Researcher: The binder covers a mostly helical surface of an Hpt domain-containing protein from Desulfobacterales, where hydrophobic side chains lie among acidic and polar ones.

The target sequence is: MPMNLSNMAEKLGLDVKECEEILNLFIDTTVSDLDTLGRGIQDEDASLVVQSSHSIKGASANLGFQEISSAARGIEMKARQGILAGAREAADVIRHQLESLKEVRNP

The starting binder, a nanobody numbered sequentially rather than by an antibody scheme, is: QVQLQESGGGLVQAGGSLRLSCVASGRTISTDIMVWFRQAPGKERKFVAAIANGGTNYAESVKGRFTISRDNAKNTVHLQMNSLKPEDTAVYYCHSIRLGGSDHYWGKGTQVTVSS

Predicted complex (target, then binder):
């Protein structure tokens, strides 16, 4: 279910302006983490995939973005075993979810 | 539950520097979005700086003068404050952003006083 910024702020204990700053930072750093993750897949670097997916998982979980966190956790768990199959598809899910979050910012 | 303890405040002359620390216990904060806020007497709290794993954000009034950083080995966030101005005088609070996070988990803060 999509959230509006006011509802998100209430759930995080922030005012709306503070929440917008946090959401902006989350989006920007998750895009950066996804780019790093994609590089890790391309280079067959499981450690880089672990690090980037771990970061996405933690930040998204704390903000209550369960779909993003679940996808990132799946990537991380497989990557720790050296398995990168399916990681690109899961990263695409995360990227799609970020587009929805951009709409929360600018309804 | 996370417990945050701020330190490093004090009295400093305008133009000087201070380094604040926020040590976390109760959970690892390496993937948290961590924030410094400040509150001057009689005023609303203000956002100062935030750090996520791959990025930072700053209030315009401190950009270029303050640097937020994280030391994951020590479960600690820092705020390096340079070129301090009297307007920076406030109690500085560290906070971990999380779902269900009300005001209950704010630390006591650390006082920064900048004299001219």
């Amino acid at each position: 279910m999509p959230m509006n910024l006011s509802n998100m702020a209430e759930k995080l204990g922030l005012d709306v302006k503070e929440c917008e700053e946090i959401l902006n930072l989350f989006i920007d750093t998750t895009v950066s983490d996804l780019d790093t993750l994609g590089r890790g897949i391309q280079d067959e670097d499981a450690s880089l995939v672990v690090q980037s997916s771990h970061s996405i998982k933690g930040a998204s979980a704390n903000l209550g973005f369960q779909e993003i966190s679940s996808a990132a956790r799946g990537i991380e768990m497989k990557a720790r075993q050296g398995i990168l199959a399916g990681a690109r598809e899961a990263a695409d899910v995360i990227r799609h979810q970020l587009e929805s979050l951009k709409e929360v910012r600018n309804p | 539950q996370v417990q945050l303890q701020e330190s490093g405040g004090g009295l400093v002359q305008a133009g000087g520097s201070l380094r604040l620390s926020c040590v976390a216990s109760g959970r690892t904060i390496s993937t948290d979005i961590m924030v410094w806020f400040r509150q001057a007497p009689g005023k609303e709290r203000k956002f100062v700086a935030a750090i996520a794993n791959g990025g930072t954000n700053y209030a315009e009034s401190v950009k270029g003068r303050f640097t937020i950083s994280r030391d994951n080995a020590k479960n600690t966030v820092h705020l390096q404050m340079n070129s301090l101005k009297p307007e920076d005088t406030a109690v500085y609070y560290c906070h971990s952003i999380r779902l269900g996070g009300s005001d209950h988990y704010w630390g006591k803060g650390t006082q920064v006083t900048v004299s001219s």

How do they meet?

Modeller: All structures and outcomes here are a structural model's predictions, plausible but untested by experiment. The binder's Ile33, Ala52 and Ile97 cover a hydrophobic patch comprising the target's Leu12, Leu14, Ile22, Leu25 and Phe26. Its Asp32 and the backbone of Leu99 hydrogen-bond to target Asn62, while framework Arg45 forms a salt bridge with target Glu18.

Researcher: With this as the current lead, what does Asn53Thr in the binder's CDR2 do?

Modeller: Predicted binding is reduced. Threonine, like asparagine, hydrogen-bonds to and rests against target Ser55, so the contacts don't explain the drop.

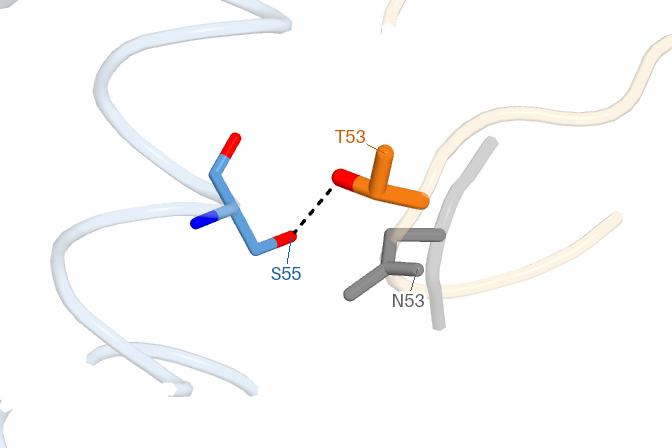
Asn53Thr beside Ser55, with the old side chain gray, the new one orange and target residues blue. Here and below, any dashes link polar atoms that lie close in one sampled model; the text counts only contacts that most of the models share.

Researcher: What about Arg27Leu, Ser30Leu, Ala52His and Arg98Leu together?

Modeller: Computed binding falls sharply, and the binder has no reliable placement. In the current lead, Ala52 fits against target Leu25 and Thr29, both arginines graze Asn62, and Ser30 makes no lasting contact. Polar histidine may suit the patch poorly, but no replacement is isolated.

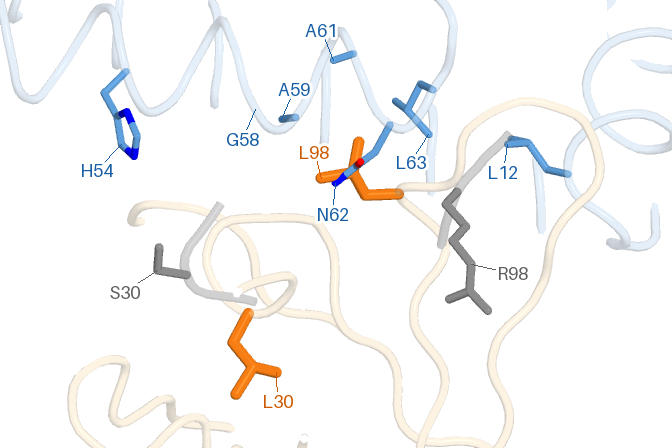
Arg98Leu and Ser30Leu overlaid on the earlier pose, near target Leu12, His54 and Asn62.

Researcher: And Gly55Ile alone, in CDR2?

Modeller: The calculation strongly disfavors it and yields no dependable pose. Glycine only brushes target Leu25 and Thr29. A branched side chain may not fit there, or the loop may need glycine's backbone freedom.

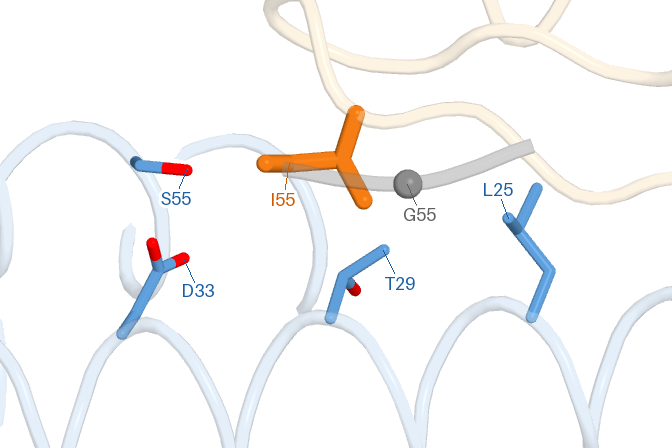
Gly55Ile with target Leu25, Thr29, Asp33 and Ser55.

Researcher: How do Arg27Leu, Ile51Pro, Asn53Ser and Arg98Lys fare?

Modeller: This design is predicted to bind far more weakly, with its position uncertain. Asn53 bonds to target Ser55 in the current lead, and the other three touch the target only lightly. Proline could distort the strand entering CDR2, though any of the four may contribute.

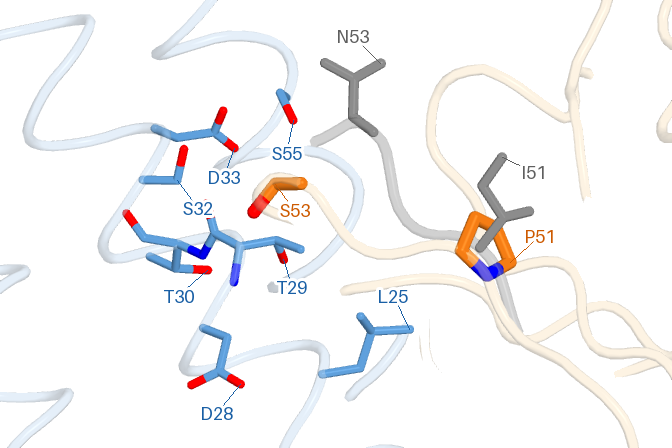
Asn53Ser and Ile51Pro overlaid on the earlier pose, near target Leu25, Thr29 and Ser55.

Researcher: Take Val35Tyr in CDR1, with Arg98Thr, Leu99Asp and Gly101Trp in CDR3.

Modeller: They underperform badly in silico, leaving no settled arrangement. Leu99 normally lies against target Lys11 and Gly64, while Val35 skims Ile22 and Gly101 skims Lys11 through Gly13. Two large rings replacing small residues could crowd the interface, but their effects aren't separable from the rest.

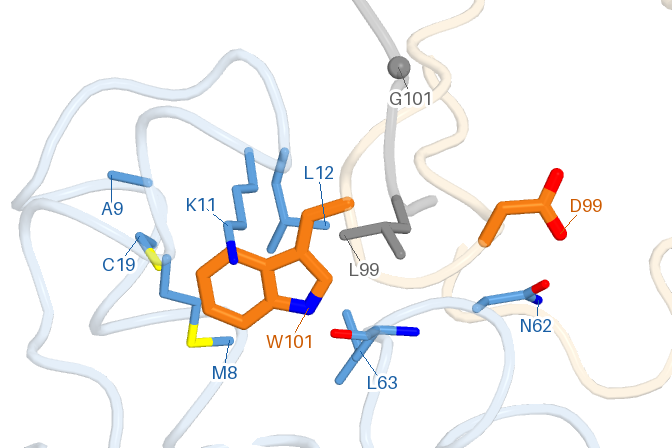
Gly101Trp and Leu99Asp overlaid on the earlier pose, near target Lys11, Leu12 and Asn62.

Researcher: What happens with Arg27Lys, Asp32Tyr, Ile51Phe and Asp103Glu?

Modeller: Predicted binding is greatly reduced, and no clear pose emerges. Of these binder residues, only Asp32 has a firm contact, its hydrogen bond to target Asn62. The bulky aromatics seem likelier culprits than the two charge-preserving replacements.

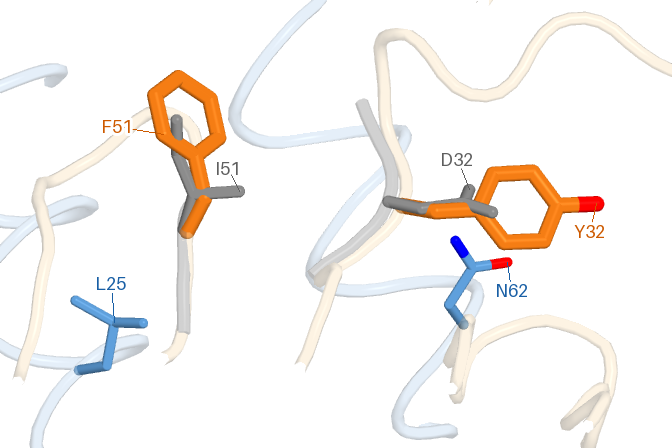
Asp32Tyr and Ile51Phe overlaid on the earlier pose, with target Leu25 and Asn62.

Researcher: Suppose Asn53Thr is paired with Gly101Ile.

Modeller: Computed binding goes down. Thr53 still bonds to target Ser55 but no longer nestles against it, and Ile101 loses glycine's light contacts. Binder Arg45 gains a hydrogen bond to the backbone of target Gly13, while Asp32 loses its bond to Asn62. Since Asn53Thr is disfavored alone, isoleucine need not be responsible.

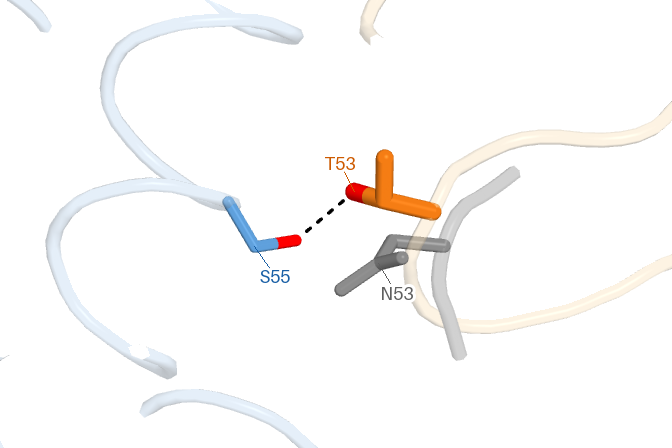
Asn53Thr beside target Ser55.

Researcher: And Asn53Arg with Leu99Phe?

Modeller: The pair is heavily disfavored by the calculation. Arg53 touches target His54 and Ser55, bonding to His54 instead of Ser55. Phe99 gives up leucine's packing on Lys11 and Gly64 and the backbone bond to Asn62, merely grazing Ala61 and Asn62. Binder Asn57 also releases target Glu21, so the losses probably outweigh the new contact.

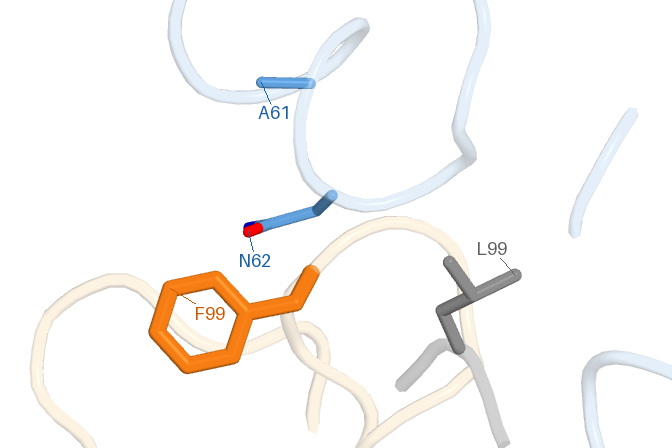
Leu99Phe near target Ala61 and Asn62, with the old binder overlaid on the new pose.

Researcher: What of Ala50Ser and Gly55Lys, both in CDR2?

Modeller: Much weaker binding is predicted, without a trustworthy pose. Both original residues lightly touch target Leu25. Together with Gly55Ile, this suggests that position 55 resists large side chains, although serine's polarity beside the patch could also matter.

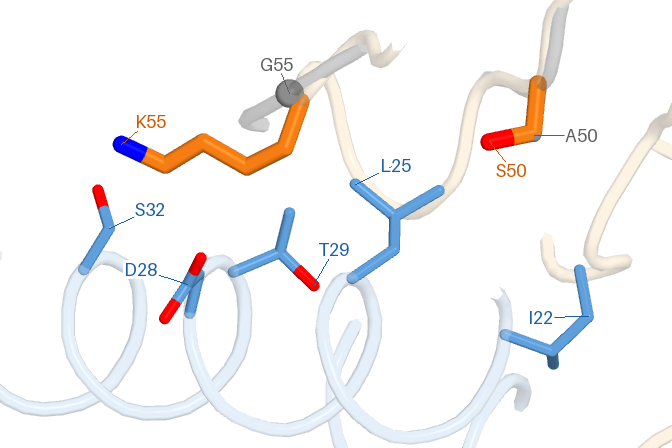
Gly55Lys and Ala50Ser overlaid on the earlier pose, near target Ile22, Leu25 and Thr29.

Researcher: What does Thr31Leu do in CDR1?

Modeller: Predicted binding is improved, and this design becomes the current lead. Leucine meets the same target residues as threonine, His54 and Gly58, but presumably covers the histidine ring and the exposed helix at the glycine with more nonpolar surface. Binder Asn57 also gains a hydrogen bond to the backbone of target Glu21.

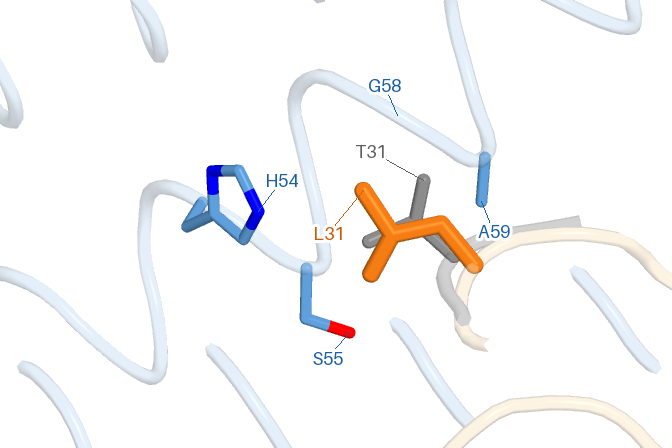
Thr31Leu with target His54, Ser55, Gly58 and Ala59.

Researcher: From there, how about Leu31Tyr with Thr56Pro?

Modeller: Computed binding drops steeply, and the placement becomes unreliable. Tyrosine may be too large for leucine's spot on target His54 and Gly58, or proline may bend CDR2 where Thr56 brushes Leu25.

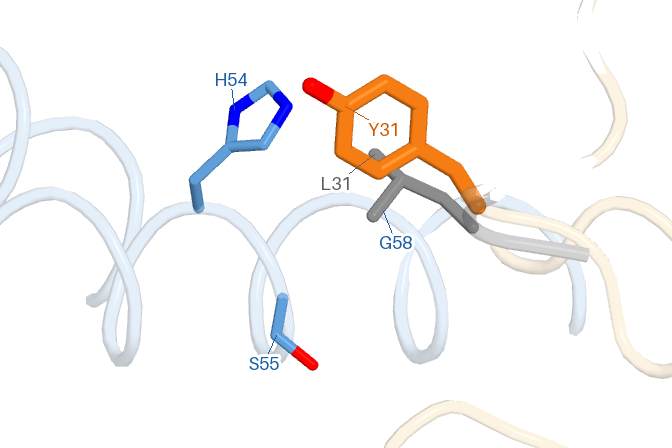
Leu31Tyr overlaid on the earlier pose, with target His54, Ser55 and Gly58.

Researcher: And Ile51Leu with Asn57Met?

Modeller: That design underperforms by a wide margin in silico, and the binder shifts. Methionine cannot reproduce asparagine's hydrogen bonds to target Glu21 and lands on Phe26, while residue 51 moves from Leu25 toward Asn62. Binder Phe47 gains packing on Ile22 and Leu25, but Leu31 leaves His54, Asp32 loses Asn62, and Ile33 trades Ile22 for Asn62. Losing a polar anchor may let the binder slide.

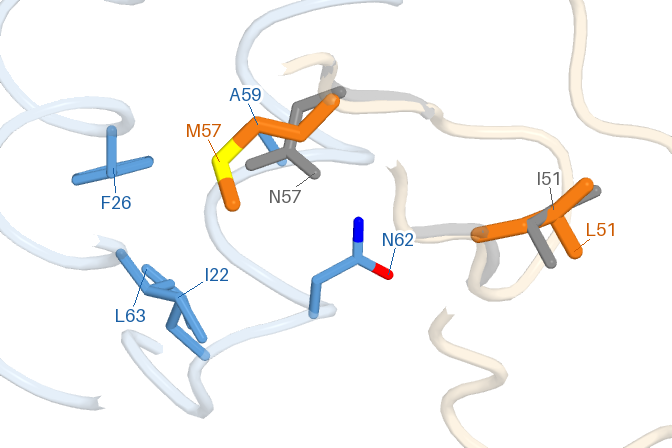
Asn57Met and Ile51Leu near target Ile22, Phe26 and Asn62, with the old binder overlaid on the new pose.

Researcher: What about Ile97Trp and Gly101Phe in CDR3?

Modeller: Predicted binding is far lower, with no convincing pose. Ile97 fits among target Leu12, Leu14 and Ile22, where tryptophan could be too bulky. Gly101 has no stable contact, but phenylalanine might alter the loop.

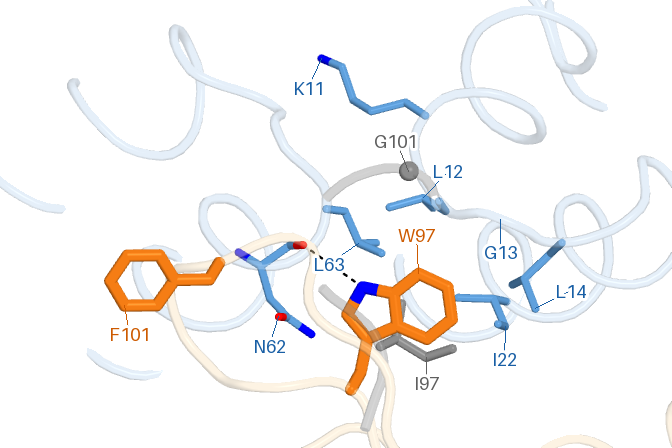
Ile97Trp and Gly101Phe with target Leu12, Leu14, Ile22 and their neighbors.

Researcher: How does Leu31Ile with Asn57Leu compare?

Modeller: The calculation disfavors it strongly and cannot place the binder with confidence. Leucine at 57 cannot make side-chain hydrogen bonds to target Glu21, and isoleucine's earlier branching may fit His54 and Gly58 less well. Either could matter.

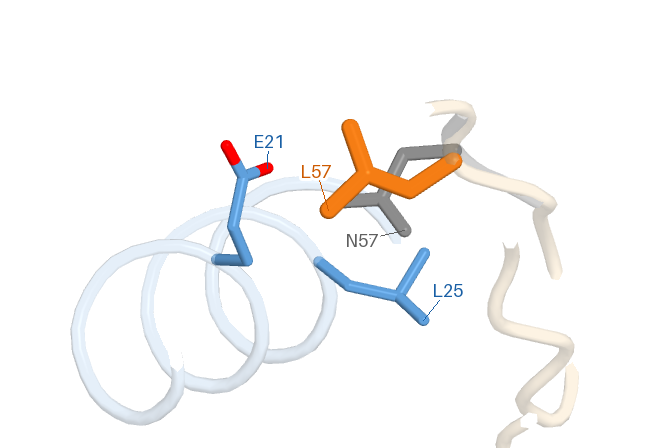
Asn57Leu overlaid on the earlier pose, with target Glu21 and Leu25.

Researcher: And Ala50Met with Arg98Leu?

Modeller: They are predicted to bind much more weakly, in no well-defined orientation. Ala50 just reaches target Ile22 and Leu25, perhaps leaving little room for methionine. Arg98 hydrogen-bonds to target Asn62 in the current lead, which a leucine side chain cannot do.

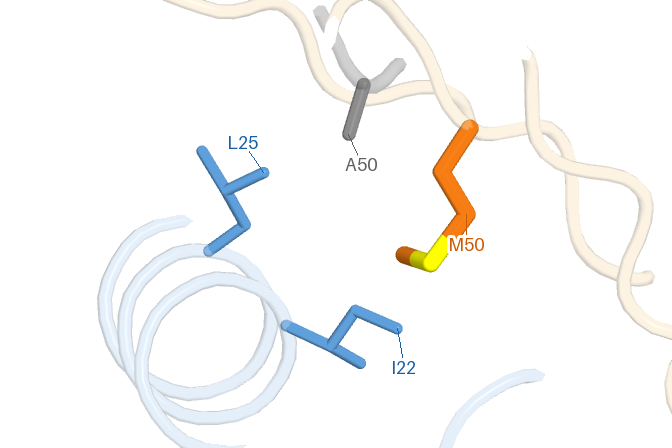
Ala50Met with target Ile22 and Leu25.

Researcher: Consider Arg27His, Val35Ile, Ile51Val and Gly100Arg.

Modeller: Computed binding goes down a long way. Ile35 packs more fully on target Ile22, but His27 loses its slight contact with Asn62. Val51 still only skims Leu25, and Arg100 skims Lys11 and Gly64. Binder Leu31, Asp32 and Ile97 lose His54, Asn62 and Leu14 respectively, so one local gain accompanies losses across the interface.

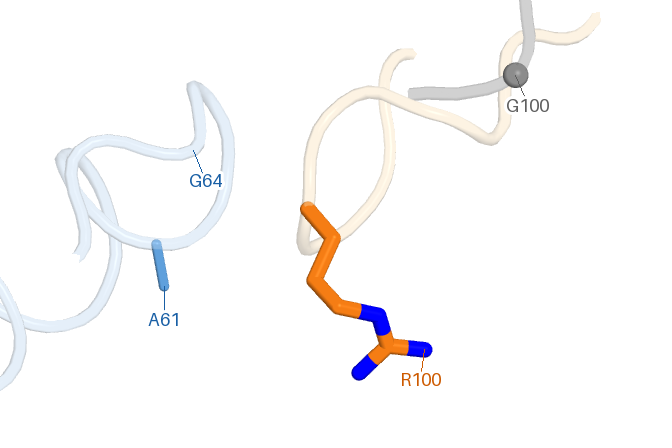
Gly100Arg near target Ala61 and Gly64, with the old binder overlaid on the new pose.

Researcher: What does Leu31Ser do by itself?

Modeller: It greatly reduces predicted binding. Serine holds neither target His54 nor Gly58, supporting the inference that this site rewards nonpolar bulk. Binder Ile97 loses Leu14, and Leu99 loses Leu63 and Gly64. Val35 and Trp106 pick up Ile22 and Leu14, but binder Lys46 approaches the like-charged target Lys17.

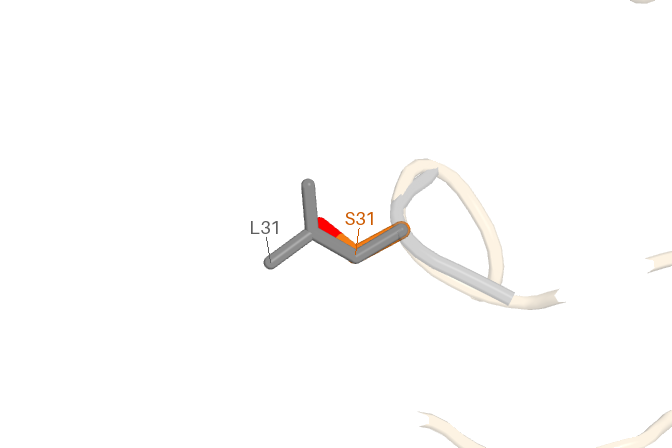
Leu31Ser, with the old binder overlaid on the new pose and no target residue close enough to draw.

Researcher: What about Asn57Arg with Arg98Lys?

Modeller: This design outperforms the current lead in silico and takes its place. Arg57 replaces asparagine's hydrogen bonds with a salt bridge to target Glu21, and lies along Glu21, Asn24 and Leu25. Lys98 keeps the bond to Asn62, though binder Leu99 loses Leu63. A long, positive side chain plausibly suits this partly acidic, partly hydrophobic site, but neither replacement appears alone.

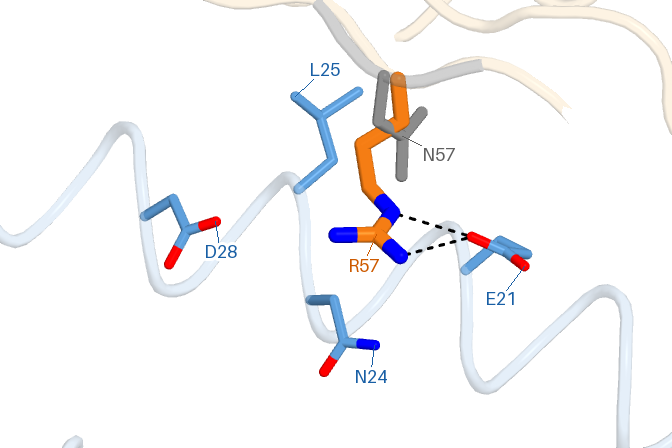
Asn57Arg with target Glu21, Asn24, Leu25 and Asp28.

Researcher: And adding Ile33Thr, Ala52Met, Leu99Asp and Gly101Pro?

Modeller: Tighter binding is predicted, so all four are carried forward. Met52 keeps alanine's contact with target Leu25 and exchanges Thr29 for Phe26 and Ala59. Thr33 leaves Ile22 and only grazes Asn62. Asp99 retains Gly64 and the backbone bond to Asn62 but drops Lys11 and Leu12, while Pro101, like glycine, makes no lasting contact.

Binder Asn53 gains packing and a bond to the backbone of target Ser55, whereas Arg27 and Asp32 lose Asn62, and Leu31 loses Gly58. Methionine's reach into the hydrophobic patch may drive the gain, but the credit belongs to the group. Leu99Asp also appears in an earlier, strongly disfavored design, so its companions evidently matter.

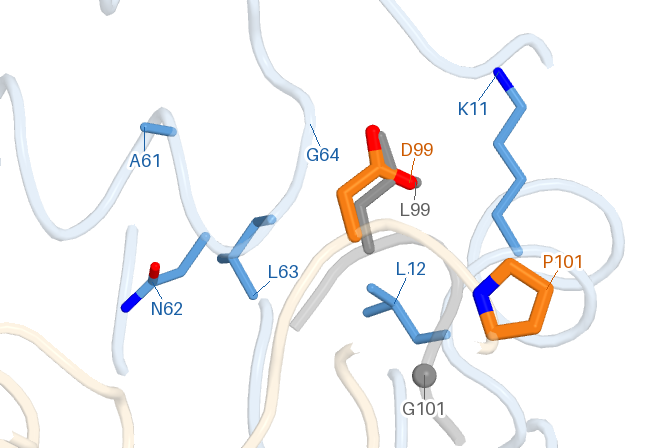
Leu99Asp and Gly101Pro with target Lys11, Leu12 and Ala61 through Gly64.

Researcher: Which design is best overall?

Modeller: That one, combining Thr31Leu, Ile33Thr, Ala52Met, Asn57Arg, Arg98Lys, Leu99Asp and Gly101Pro. Its predicted binding is far better than the starting design's, and its modelled interface is confident.

Its sequence is: QVQLQESGGGLVQAGGSLRLSCVASGRTISLDTMVWFRQAPGKERKFVAAIMNGGTRYAESVKGRFTISRDNAKNTVHLQMNSLKPEDTAVYYCHSIKDGPSDHYWGKGTQVTVSS

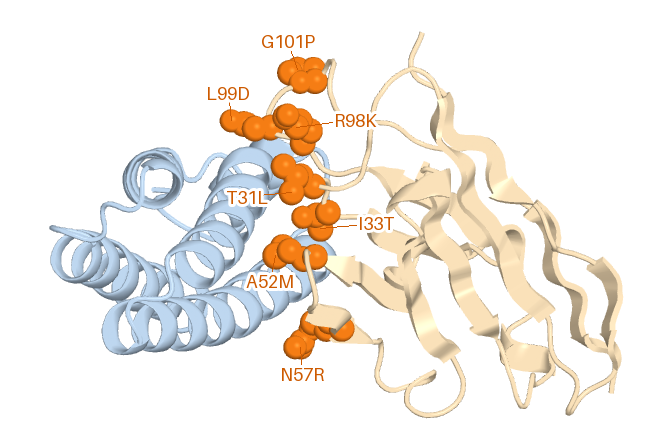
The final complex, with the target pale blue, the binder pale orange and side chains that differ from the start as orange spheres.

Researcher: So what does this target want from a binder?

Modeller: The predictions favor nonpolar, nonaromatic side chains at three sites: binder Leu31 on target His54, Met52 on Leu25, Phe26 and Ala59, and Ile97 on Leu12 and Ile22. Along the acidic edge, they favor positive charge, with Arg57 paired to Glu21 and Arg45 to Glu18, flanked by framework Phe47 and Phe37. Binder Asn53 bonds to target Ser55, and residue 99 holds Asn62 through its backbone, with either leucine or aspartate as the side chain.

The calculation disfavors serine at binder position 31, threonine at 53 and isoleucine at 55. On weaker evidence from combined replacements, it also argues against changing Ala50 or Ile51, putting a nonpolar residue at 57, or adding large aromatic rings to the binding loops.